# Side-chain variation in a minibinder against a GatB/YqeY domain-containing protein

The target was a GatB/YqeY domain-containing protein from Candidatus Berkelbacteria.

Target sequence: MNLLEQIDADLKNALKSGDQTTLSTLRLLKSAIKNFEIESMSEAKDGDILKLIQKEIKQRRDSIESYKNNQRDELANRELAEIQVIEKYLPKQLSDEELTDIVQEAIAETEAKSAADMGKIMSKVMPKIAGRVEGSRVSAKVMEMLSK

Starting binder sequence: SERLNREIISLFMQIAATQKQIDVLNAAEPSSGNSILKFQLVIERSRLQRENGDKVVELALAQ

Folding the sequences together gives this model.
């Protein structure tokens, strides 16, 4: 089952269950796919859809920063929920729990105490994540855990 | 319909133009004025994206 078929199935399930966040988010994603097809004059393939999802996520992360800088946390939270809906279609991503476990192990192995140890921690973490997580997310998690 | 297709394309072009403005601000030095302007553009882009999505759904139902 290709990505468009999966998205359509999930959209139908969201409608039946009354999941408004998923429904509205997937409608926006289908709109982005349609706009791509109009511009390119061709059908979107799975590779195109994956690129669109990555672009949509990047755009939403940028929006979150802007909303937070302007004290609109409710709008930022809506964008975050939309990311969570669409990122499920990306190839296997690390969960927050999995990332936490990897970072915690790296901190223990390096005996890291502070941000000064960031380079050592990242050297242990980056091979284990194999490109499934943005480096900025990894460094943010490291800083969060070191501040405890 | 021909009208819906034109509206969808028009909204897509407006979204692209708004995104270009956001990209310029993202490349500029931070300032409180640029932060406020970017916020306004992000709101407008969201409004346009929702309207575009509504038209795409309307087109799909017309088929």

All structures and binding effects described here were predicted by computation, and none was measured at the bench.

## Helix 2 and its contacts with the target

Trial 1 made the edit V57L, late in the binder's second helix, and predicted affinity rose. Both valine and leucine lay against target R27. The longer leucine probably fitted the aliphatic part of that arginine more closely, and the edit was carried forward into the running best.

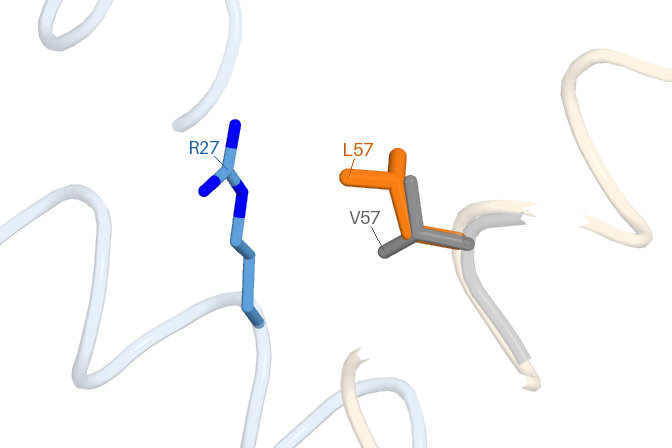
V57L beside target R27, with the old side chain in gray, the new one in orange and target residues in blue. Each close-up shows one of several predicted models, with close polar atoms joined by dashes; some don't hold up in repeat predictions, and the text doesn't count them.

In trial 2, R50I in helix 2 scored far below the running best. The arginine had sat near the like charge of target R78, but any relief of that repulsion was unhelpful, as the variant could not be placed reliably on the target. A branched hydrocarbon side chain may be ill suited to these charged surroundings.

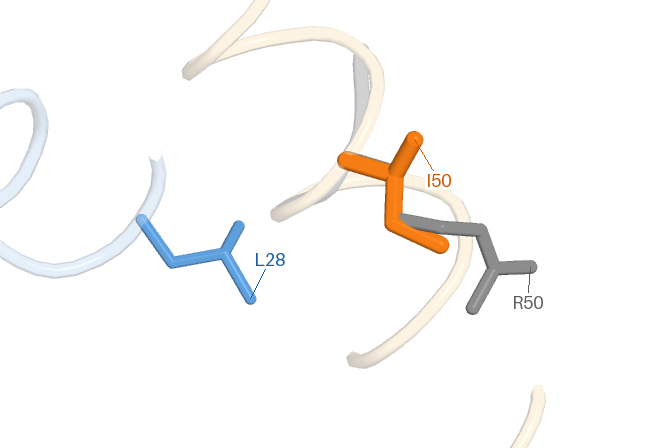
R50I laid onto the earlier design's pose, with target L28.

Trial 3 combined N5E in helix 1 with K38Q in helix 2, and the variant was expected to be a much weaker binder. Binder N5 had only grazed target I38, and glutamate found no lasting partner. Binder K38 had formed a salt bridge with target D62 and rested on target S66, whereas glutamine only hydrogen-bonded to S66. Binder N26 also lost its hydrogen bond to D62. Losing the charge pair was a plausible cause, although the edits were not separated.

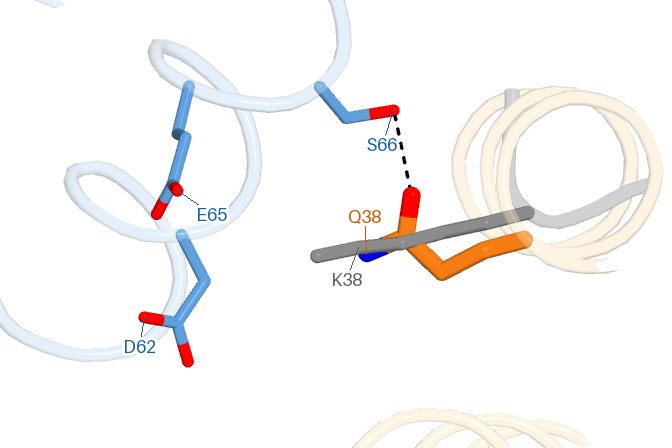
K38Q with target D62, E65 and S66.

With R45M, in the middle of helix 2, predicted affinity fell sharply in trial 4. Arginine had lain along target Q59 and hydrogen-bonded to target S63, while methionine held no stable contact. A long side chain was apparently insufficient here without the polar guanidinium group at its tip.

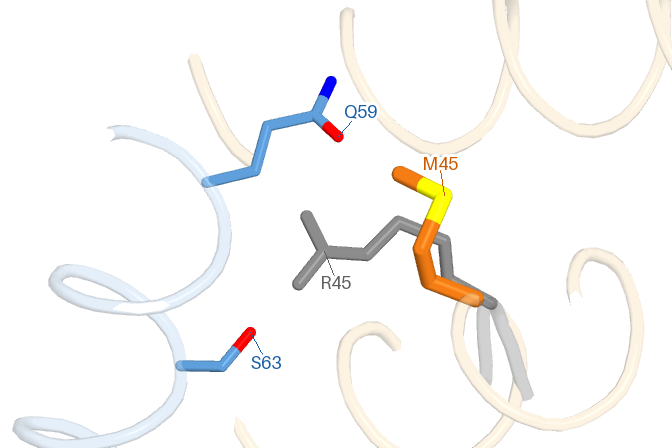
R45M with target Q59 and S63.

Trial 5, F39Y early in helix 2, scored about level with the running best and was not kept. Both rings sat against target Y67, N70 and R72, and the tyrosine added a hydrogen bond to R72. That bond may have done little more than repay the cost of taking the hydroxyl out of water.

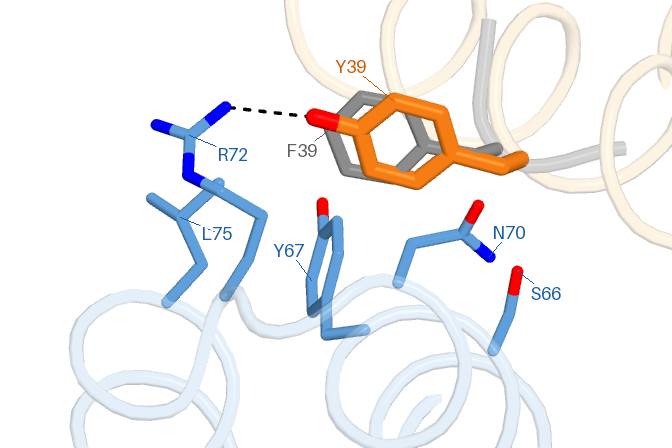
F39Y among target S66, Y67, N70, R72 and L75.

The helix 2 edits K38R and I43V made up trial 6, which was predicted to bind far worse. The lysine's salt bridge with target D62 gave way to a hydrogen bond from arginine to that residue's backbone, and binder N26 again lost its bond to D62. At binder position 43, the shorter valine scarcely reached target Y67, against which isoleucine had packed. Either edit could have been responsible, but keeping a positive charge did not preserve the salt bridge.

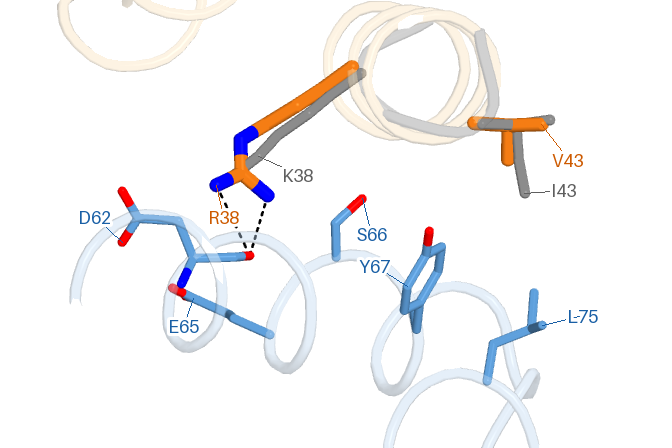
K38R and I43V with target D62, E65, S66, Y67 and L75.

Trial 7 paired R45E with L57M and was far inferior by the score. Binder R45 had engaged target Q59 and S63, and binder L57 had covered target R27. No trustworthy arrangement of the new complex emerged, so its contacts could not be read. Trial 4 suggested the loss of arginine as a cause, though the methionine may have contributed.

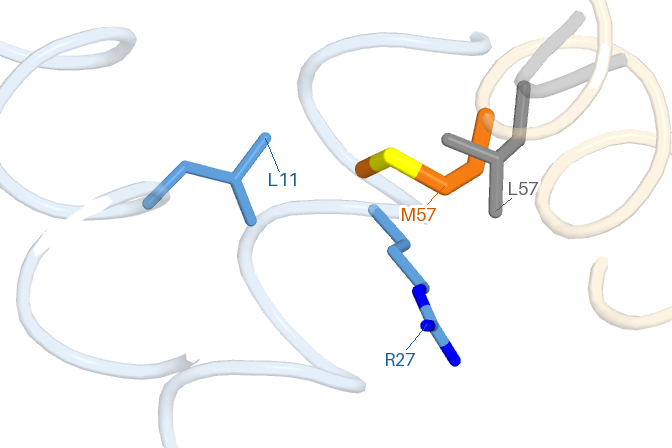
L57M with target L11 and R27.

## Both helices around target N35, E39 and Y67

In trial 8, F12W and Q19S were introduced into helix 1, and predicted affinity fell. Phenylalanine had spanned target N35 and E39, but the bulkier tryptophan retained only N35. Serine, shorter than glutamine, gave up a hydrogen bond to target Q59, and binder Q49 lost its own bond to that residue. The cost could not be assigned to either edit alone.

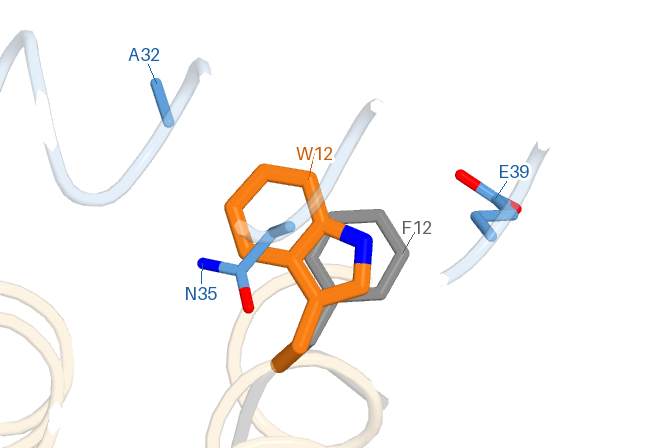
F12W with target A32, N35 and E39.

Trial 9 placed R50V and N52H in helix 2 and scored far below the running best. Binder R50 had been near target R78, and binder N52 had hydrogen-bonded to target N35. The variant's binding mode was too uncertain to interpret. The result resembled that of R50I, consistent with a poor site for branched nonpolar residues, although the histidine's share was unknown.

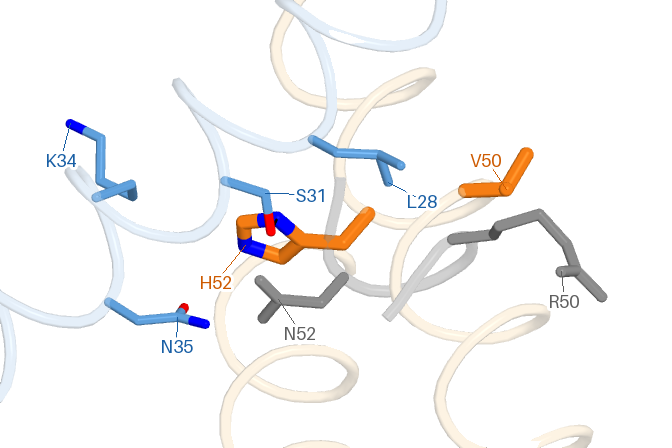
N52H and R50V with target L28, S31, K34 and N35.

F39V and N52Q, tested together in trial 10, gave a design expected to be a stronger binder, and both were carried forward. Valine stayed against target Y67 and N70 but no longer reached target R72. Glutamine, one methylene longer than asparagine, kept the hydrogen bond to target N35 and added one to target S31.

Elsewhere, binder S35 gained a backbone hydrogen bond with target N70, binder I43 met target L75, and binder R50 bonded to target S24. Contacts from binder I9 to target I38 and from binder N26 to target D62 disappeared. Such scattered changes suggested that the binder had settled differently, and neither edit could be credited alone.

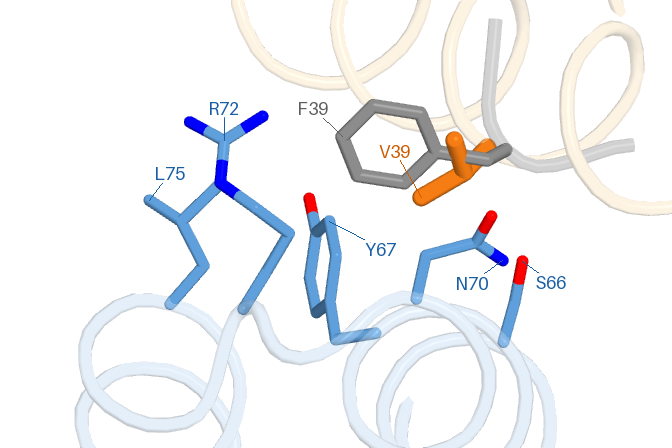
F39V among target S66, Y67, N70, R72 and L75.

Trial 11 joined A16K in helix 1 to R50N in helix 2; it scored above the running best and replaced it. Alanine had made no sustained contact, whereas lysine formed a salt bridge with target E39. By this stage, binder R50 had a hydrogen bond to target S24, packing against target L28 and R78, and salt bridges to target E79 and E82, while remaining close to the positive charge of R78. Asparagine exchanged all of these for a hydrogen bond to target R27.

Binder N5 also bonded to target K34, binder I9 returned to target I38, and binder G53 made a backbone hydrogen bond with target S31. Binder Q52 lost its bond to S31, and binder V56 left K34. The new charge pair and a neutral but still polar residue at position 50 may both have helped, but their effects were not isolated.

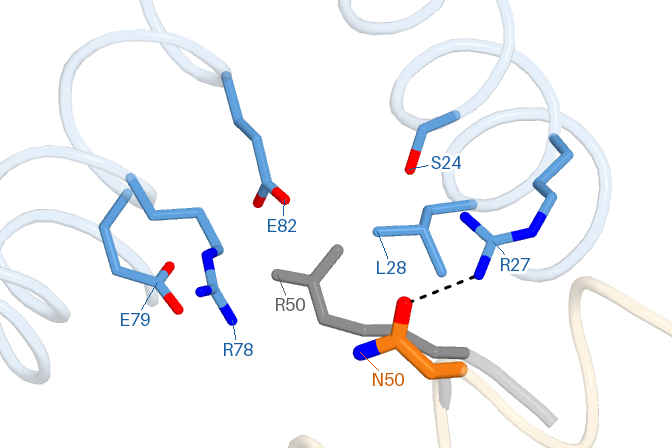
R50N with target S24, R27, L28, R78, E79 and E82.

## The face of helix 1 and positions along helix 2

Predicted affinity was essentially unchanged in trial 12, which combined I9W in helix 1 with A60L near the end of helix 2. Tryptophan only brushed target I38, where isoleucine had packed. Leucine reached target L11, whereas alanine had merely skimmed target K30. A loss and a gain may have cancelled, or both may have mattered little, and neither edit was retained.

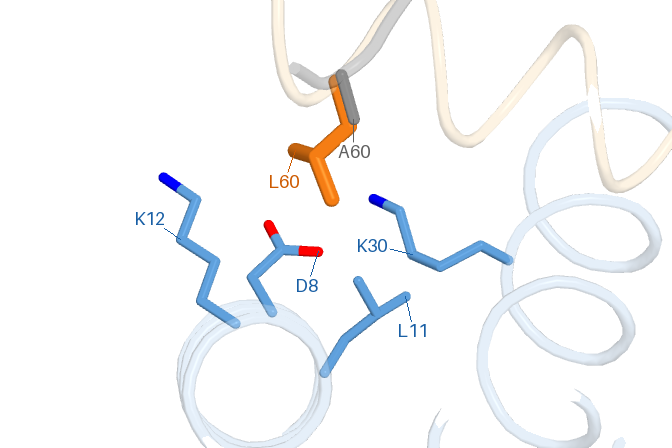
A60L with target D8, L11, K12 and K30.

Trial 13, carrying F12H and R45N, was predicted to bind much worse. Binder F12 had covered target N35, I38 and E39, and binder R45 had held target Q59 and S63. The variant had no dependable placement from which to judge new contacts. Asparagine was probably unable to match the reach of arginine, although the more polar ring at position 12 may also have been costly.

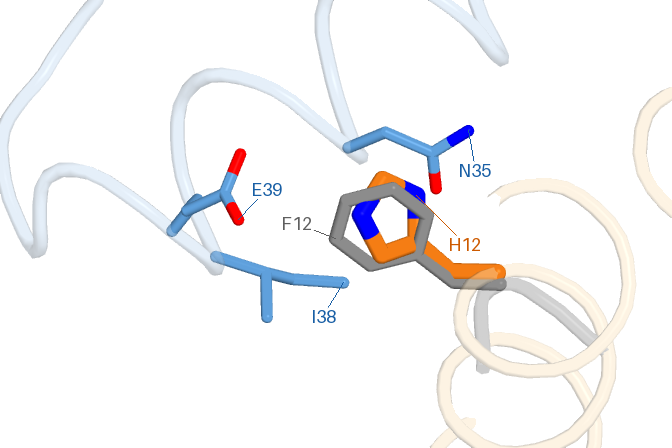
F12H laid onto the earlier design's pose, with target N35, I38 and E39.

F12M alone, in trial 14, scored on a par with the running best, which stayed in place. Methionine lay against target N35, I38 and E39 just as phenylalanine had. This patch therefore seemed to accept a flexible nonpolar side chain as readily as an aromatic ring.

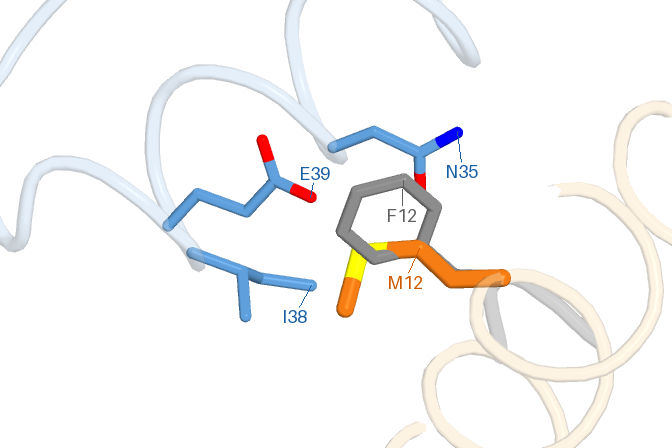
F12M with target N35, I38 and E39.

In trial 15, K16Y in helix 1 and V56A in helix 2 lowered predicted affinity steeply. The edits removed the charge that had paired with target E39 and trimmed the valine that had rested on target K30 and S31. Either loss could have mattered, and the modelled complex was too uncertain to distinguish them.

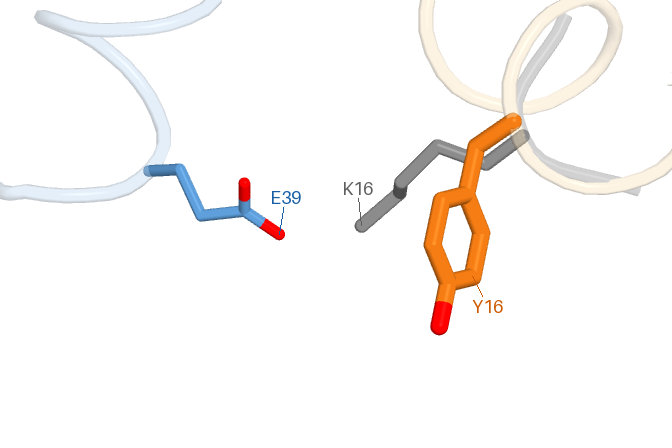
K16Y laid onto the earlier design's pose, with target E39.

Trial 16 combined F12L with the helix 2 edit S46R, was about equal by the score, and was not adopted. Leucine preserved the packing against target N35, I38 and E39. Binder S46 had made only glancing contact with target Y67 and E79, while arginine formed salt bridges with target E79 and E82. It also approached the like charge of target R60, and binder L57 came away from target L23 and R27, which may have offset the new bridges.

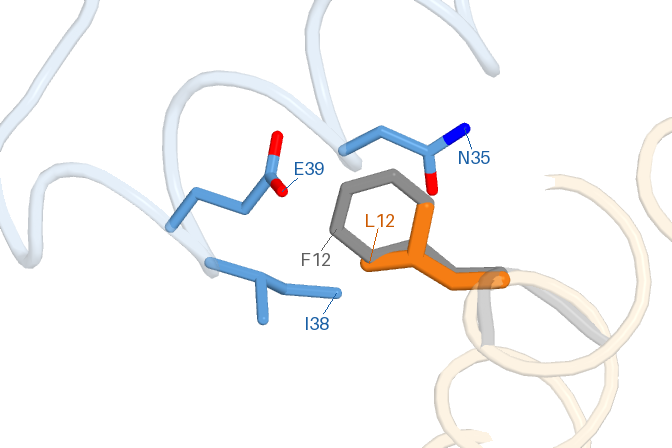
F12L with target N35, I38 and E39.

## The interface as a whole

The best design overall was that of trial 11, carrying A16K, F39V, R50N, N52Q and V57L. It was predicted to bind far better than the starting design, and its interface was modelled with confidence.

Final binder sequence: SERLNREIISLFMQIKATQKQIDVLNAAEPSSGNSILKVQLVIERSRLQNEQGDKVLELALAQ

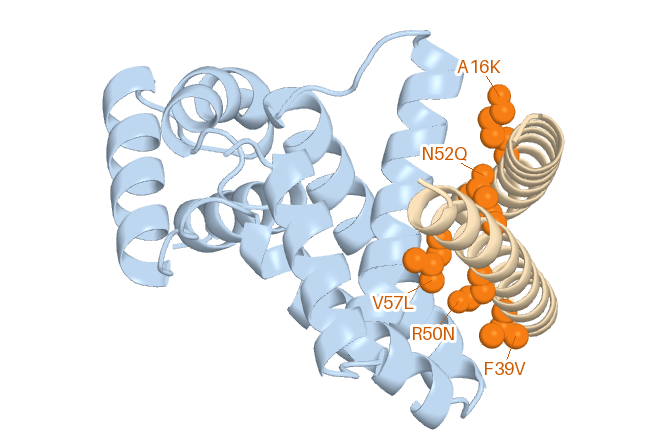
The final complex, with the target in pale blue, the binder in pale orange and side chains that differ from the start as orange spheres.

The predictions favored a binder whose second helix carried most of the interface. At its center they favored arginine at position 45, against target Q59 and S63, and probably lysine at 38, paired with target D62. Binder V39, V42 and I43 supplied nonpolar cover for target Y67, with no ring required at 39, while binder S35 and Q49 hydrogen-bonded to target N70 and Q59, respectively. Farther along, the preferred design had neutral amides at 50 and 52, bonding to target R27 and N35, and valine at 56 against target K30 and S31. Binder D54 formed a salt bridge with target R27, and leucine was favored over valine at 57, where it met target L11, L23 and R27.

On helix 1, the predictions accepted phenylalanine, methionine or, in a paired edit, leucine at position 12, over target N35, I38 and E39. They also appeared to favor lysine at 16, opposite target E39. They argued most directly against methionine at 45 and isoleucine at 50, and every variant lacking binder R45 scored far lower. On the less certain evidence of paired edits, they also disfavored replacing binder K38 or K16, placing valine at 50, using tryptophan or histidine at 12, and shortening the side chains at 43 or 56.